Designing a minibinder against an Algoriphagus nucleotidyltransferase substrate binding protein

Our target is a nucleotidyltransferase substrate binding protein from an unclassified Algoriphagus, possibly one domain of it: MKTLAKNPAQAHVEFSNSLEELVDYSRRAKSSEFSEAHSRQLLICFEKTHELALDLLTSYFKQLGKGPYSGSRDLTVEAFHADLIDDGKAWLDIVIDRIQYSPVYEIDTQEKFLVNIHKRYIRLLQRFEETMSKKLNE

Our starting design is a 90-residue minibinder: DDDDDDDDDDDDRRRRRRKREQLAEFFKGWAKELAEDLAQIAALLAAADDDDGDDDDDDERRRRFGFLLSEAIDDIRFLIYLLRKMRRVQ

Predicted complex (target, then binder):
Amino acid sequence: MKTLAKNPAQAHVEFSNSLEELVDYSRRAKSSEFSEAHSRQLLICFEKTHELALDLLTSYFKQLGKGPYSGSRDLTVEAFHADLIDDGKAWLDIVIDRIQYSPVYEIDTQEKFLVNIHKRYIRLLQRFEETMSKKLNE
Amino acid sequence: DDDDDDDDDDDDRRRRRRKREQLAEFFKGWAKELAEDLAQIAALLAAADDDDGDDDDDDERRRRFGFLLSEAIDDIRFLIYLLRKMRRVQ
């Protein structure tokens, strides 16, 4: 059941569940040929998982009396400086890829975005999940 | 010849320097994204100047222009944020 504000533990559970679903989609894609439907579901699940990661960060900072920040860009840099993420460049690349995936841009970036999700971004999210699990159990 | 090292202070200085260098890399990378958005905006403006009044595509071009303008503004705001943060880390 939702509220206006989640505590970090609730946000972490939601993020972790979505991350497990994302990993499962990624494994199924590797074991079979990509279909357009699988690609769309993977992208939807990735964007949901990234939004839940940002929600977790926001909730964690709010518990510390920090934020809100002006958007995912600022939040990502603040998380890097707080040592909640270890690769700020790669996390900013997620933001860029999500922006450029918009149909307003003339360049079809879907294939590159899917490759990045499989080869880079899932591991970033998995390390973030582990970091936040440790922080929340301190 | 016995030096008394403050290892905690040296580690903090190295960590702050590394983060300051990373802020500069964020700025350079995102400045490239702004430049790409501005190039697309400039191309849309040039096409509008050469337009012979074809109304079929004006709504689509206007919508793309508005979206790109909004993204460029957000990029500029973020670059200003990065500059301010680099100054504080000094």

The site is a largely helical face of the target, with hydrophobic V77, F80, L92, I96 and I99 alongside charged R73, D74, E78 and D83. Two binder helices lie against it. Every structure and outcome here is computed, and none has been confirmed by experiment. Each round edits the best design so far, which we call the reference.

We begin with F26->W and E33->V, both in the binder's first helix. Carrying these edits, the binder is predicted to attach more firmly. W26 keeps the phenylalanine's contacts with target V77, F80 and L92, though in this model it misses G88 and K89. V33 trades a hydrogen bond to target Q100 for packing on I96. A hydrophobic side chain plausibly suits that neighbor, but we cannot divide the credit. The pair becomes the reference.

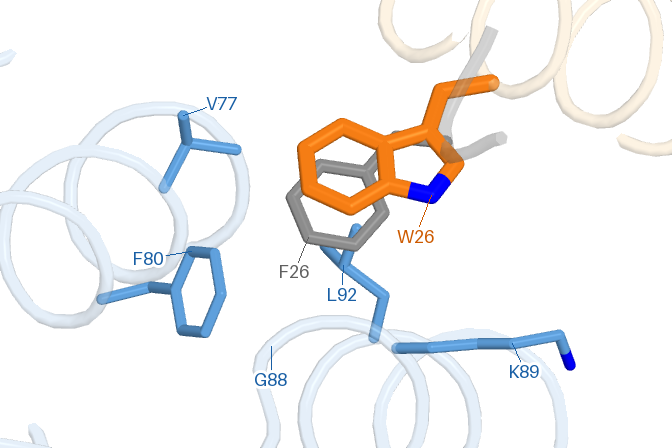
F26->W beside target V77, F80, G88, K89 and L92, with the old side chain gray, the new one orange and the target blue. The close-ups each come from a single predicted structure, whose polar contacts are dashed; the description keeps to bonds found in a majority of the models.

Round two is F27->Q, in the same helix. Taken alone, this variant may well bind more tightly than the reference, the prediction says. Neither side chain touches the target consistently, so direct contacts offer no explanation. Elsewhere, binder K19 regains a salt bridge to target D83 that it lost in round one, and engages F80 and the H81 backbone. We keep Q27.

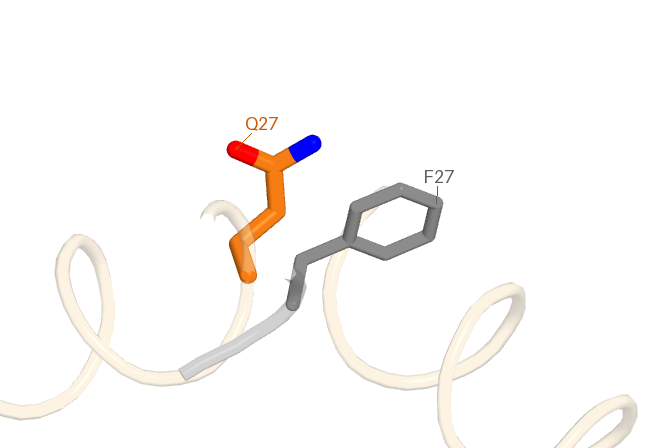
F27->Q, with no target residue close enough to draw.

Round three is D37->F, further along that helix. There is reason to expect that it makes binding much weaker. The aspartate only grazes target I99, and with phenylalanine the binder cannot be placed reliably. Perhaps the ring is too bulky here. We keep D37.

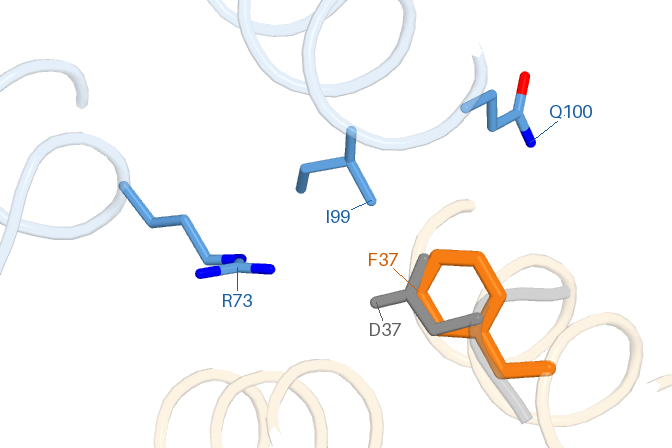
D37->F near target R73, I99 and Q100.

Round four, E71->Q in the second helix, yields a binder predicted to grip less firmly than the reference. Both side chains rest on target I99, but the salt bridge to R73 becomes a hydrogen bond, and binder D74 loses its own bridge to that arginine. The negative charge probably matters, and E71 stays.

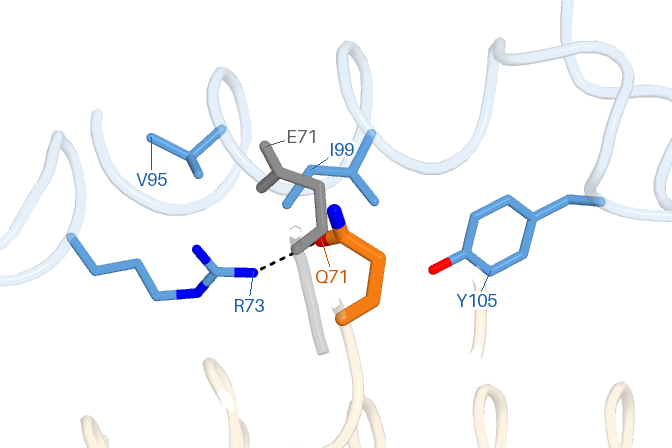
E71->Q near target R73, V95, I99 and Y105.

Round five combines L44->F in the first helix with F78->Q in the second. Carrying both, the binder is expected to attach far less firmly. L44 has no regular contact, whereas F78 sits against target R73, D74, V77 and L92. The variant has no dependable pose. Losing that ring is the likelier cause, though the edits are not separated. We discard both.

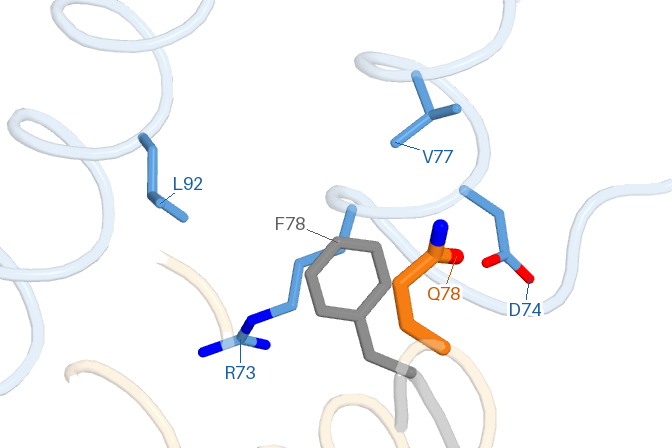
F78->Q near target R73, D74, V77 and L92.

Round six is D75->E, in the second helix. On its own, this variant may well bind far less tightly in the model. D75 forms a salt bridge with target R73, while E75 merely brushes I99. The binder shifts, and its E71 loses R73 too. The charge is unchanged, so one extra methylene seems enough to upset the geometry. D75 stays.

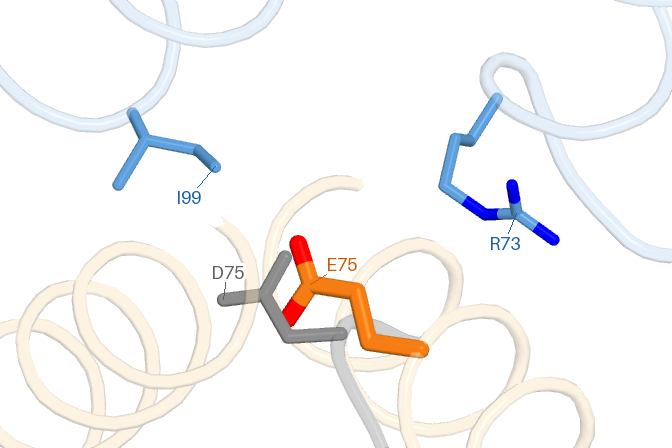
D75->E near target R73 and I99.

Round seven is Y81->F, also in the second helix. We have reason to expect much weaker binding. The tyrosine lies against target D74, V77 and E78 and hydrogen-bonds to E78. Phenylalanine gives no trustworthy pose. Since only the hydroxyl is missing, that bond appears important. We keep Y81.

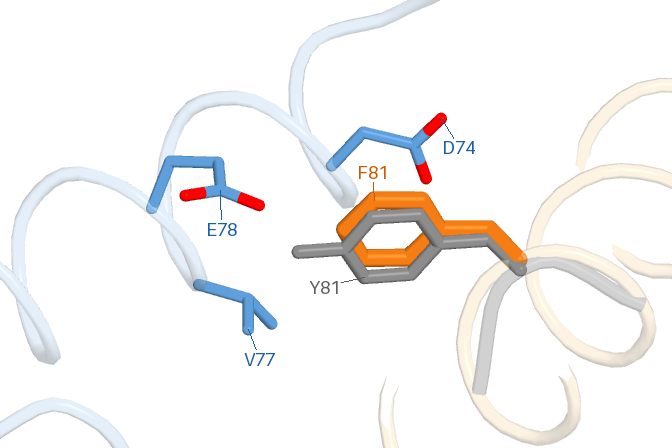
Y81->F near target D74, V77 and E78.

Round eight, W26->M, yields a binder predicted to grip about as firmly as the reference. In the current reference, W26 reaches target V77, F80, G88, K89 and L92. Methionine keeps all but F80, while the pose shifts and binder Q22 gains hydrogen bonds to the G88 and K89 backbone. A flexible hydrophobic chain can apparently replace the ring. With no clear gain, W26 stays.

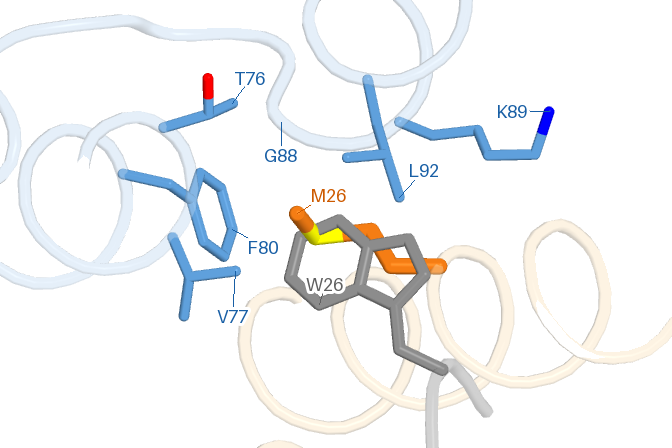
W26->M near target T76, V77, F80, G88, K89 and L92.

Round nine is Q40->L, in the first helix. Carrying it, the binder is predicted to attach more firmly. Glutamine scarcely reaches target I99 and Q100, while leucine settles against both, probably because its nonpolar surface suits the isoleucine. This becomes the reference.

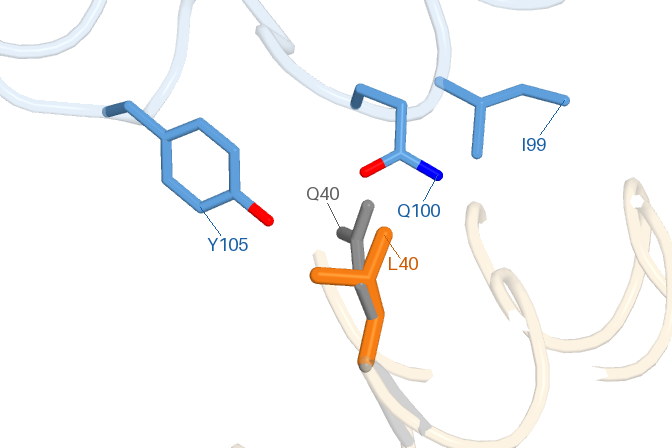
Q40->L near target I99, Q100 and Y105.

Round ten pairs R20->L with W30->Y, both in the first helix. Together, they may well make the modelled binding far looser. R20 makes no lasting contact, but W30 covers target R73, L92 and I96. The variant cannot be placed with confidence. The smaller, more polar ring may fill that space poorly, although R20->L could contribute. Neither is kept.

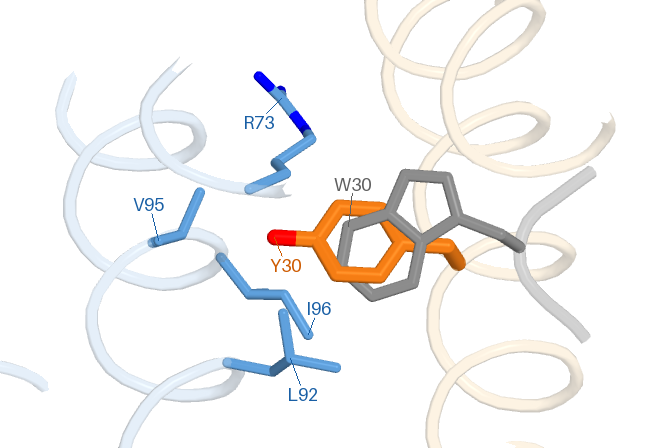
W30->Y near target R73, L92, V95 and I96.

Round eleven joins L23->V in the first helix with Y81->K in the second. There is reason to expect that they make binding much weaker. In a shifted pose, V23 rests on target V77, F80 and H81, more contact than the leucine had. But K81 holds none of the tyrosine's contacts, despite the acidic neighborhood, and binder W26 and V33 lose V77 and I96 respectively. Losing the tyrosine is a plausible cause, and the reference stands.

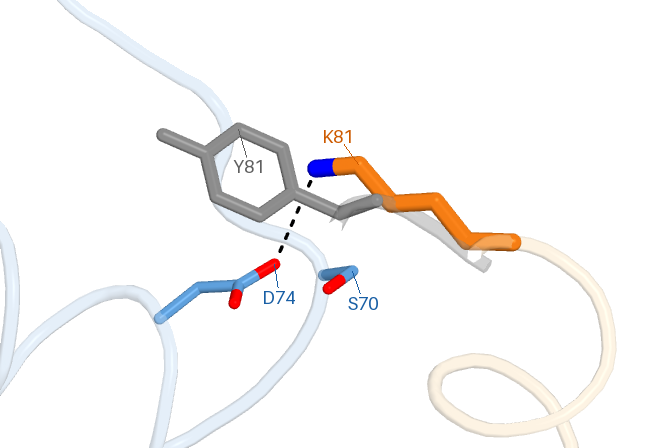
Y81->K near target S70 and D74, with the old binder laid onto the new pose.

Round twelve, L23->V with W30->Y, yields a binder predicted to grip far less firmly. L23 only skims target V77 and H81, W30 sits on R73, L92 and I96, and the variant has no reliable pose. Both pairs containing W30->Y fare badly, which points to the tryptophan without isolating it. We keep neither edit.

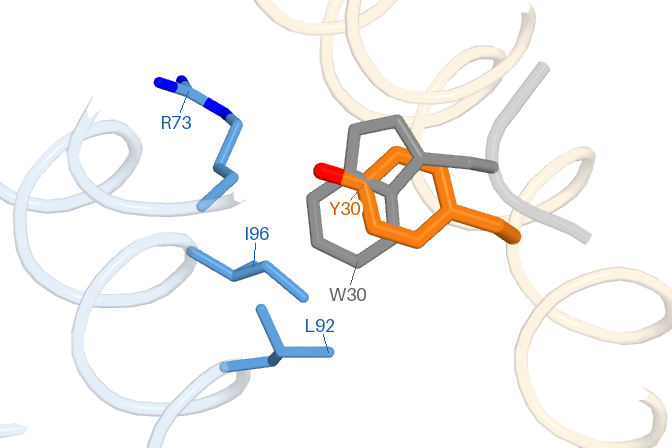
W30->Y near target R73, L92 and I96.

Round thirteen returns to D37->F, now with L40 present. Carrying it, the binder is again expected to attach far less firmly. D37 now rests against target I99, and phenylalanine again leaves the pose uncertain. A hydrophobic neighbor does not seem to guarantee room for a ring. D37 stays.

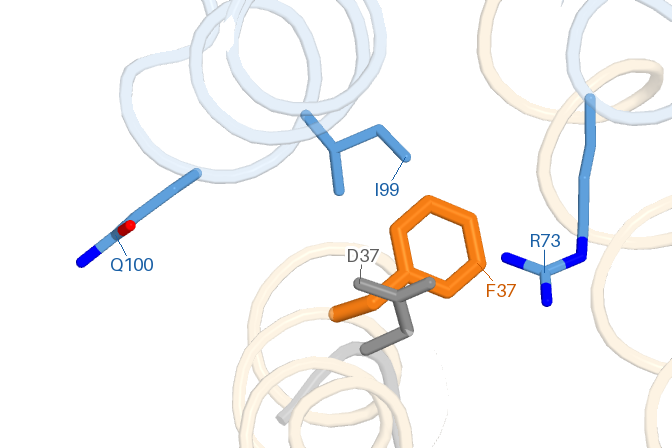
D37->F beside target R73, I99 and Q100.

Round fourteen is Y81->E. Taken alone, this variant may well bind far less tightly, by prediction. No convincing pose replaces the tyrosine's hold on target D74, V77 and E78. Glutamate lacks both ring and hydroxyl, and would bring negative charge toward two acids. Y81 stays.

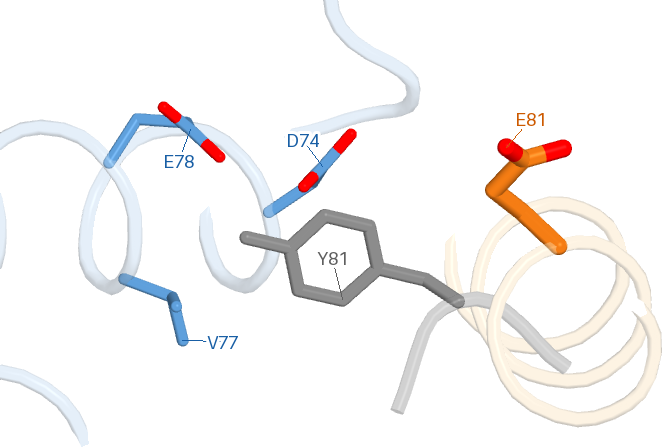
Y81->E near target D74, V77 and E78.

Round fifteen is F78->M. We have reason to expect much weaker binding. Phenylalanine fits against target R73, D74, V77 and L92, while methionine leaves the placement in doubt. Hydrophobicity alone seems insufficient, and a need for the flat ring would also fit round five. F78 stays.

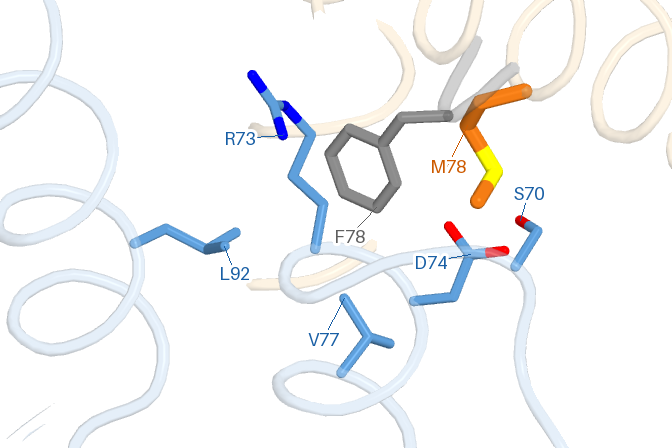
F78->M near target S70, R73, D74, V77 and L92, with the variant laid onto the earlier design's pose.

Round sixteen, I41->L in the first helix with Y81->K, yields a binder predicted to grip far less firmly. I41 has no consistent contact, Y81 holds target D74, V77 and E78, and the variant has no dependable pose. Lysine is never tried alone, but every replacement of Y81 is consistent with a need for tyrosine. We discard the pair.

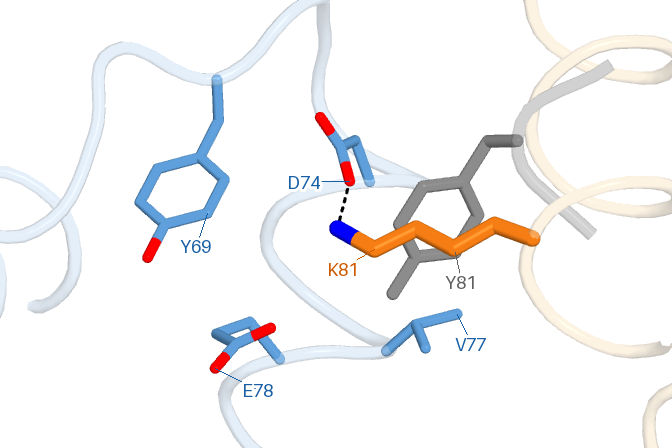
Y81->K near target Y69, D74, V77 and E78.

Round seventeen combines R15->A in the first helix with E71->Q. Carrying both, the binder is expected to attach far less firmly. Alanine gives up the arginine's faint contact with target D83, Q71 again reduces the R73 salt bridge to a hydrogen bond, and binder D37 leaves I99. The drop exceeds round four's, but the reference has changed too, so we cannot assign the difference to R15->A. Neither is kept.

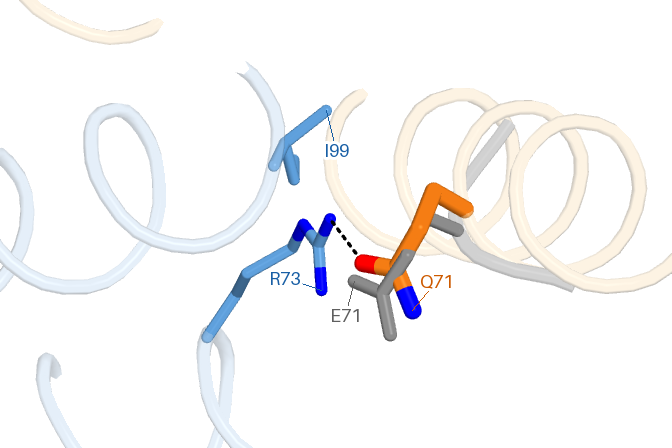
E71->Q near target R73 and I99.

The best design is therefore the one from round nine, carrying F26->W, F27->Q, E33->V and Q40->L. Its interface is modelled with confidence, and it is predicted to bind far better than the start. Here is its sequence: DDDDDDDDDDDDRRRRRRKREQLAEWQKGWAKVLAEDLALIAALLAAADDDDGDDDDDDERRRRFGFLLSEAIDDIRFLIYLLRKMRRVQ

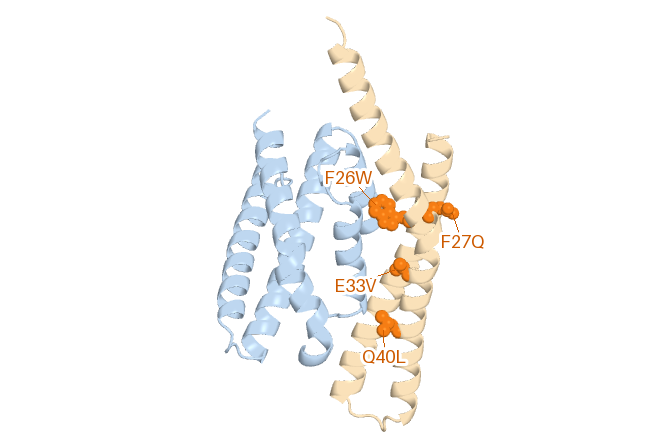
The whole final complex, with the target pale blue, the binder pale orange and the side chains that differ from the start as orange spheres.

So what does this target want from a binder? Along the first helix, the predictions favor hydrophobic cover: tryptophan or methionine at 26 against target V77 and L92, leucine at 40 against I99, and probably W30 and V33 against I96. They also prefer glutamine to phenylalanine at 27, for unclear reasons. Along the second helix, they favor exact chemistry: E71 and the short D75 paired with target R73, F78 against V77 and L92, and Y81 offering its hydroxyl to E78. Binder K19 and K85 add salt bridges to target D83 and E78, though neither is tested by an edit. The predictions argue against a bulky ring at 37, neutralizing 71, lengthening 75, or replacing F78 or Y81, even with side chains that look similar.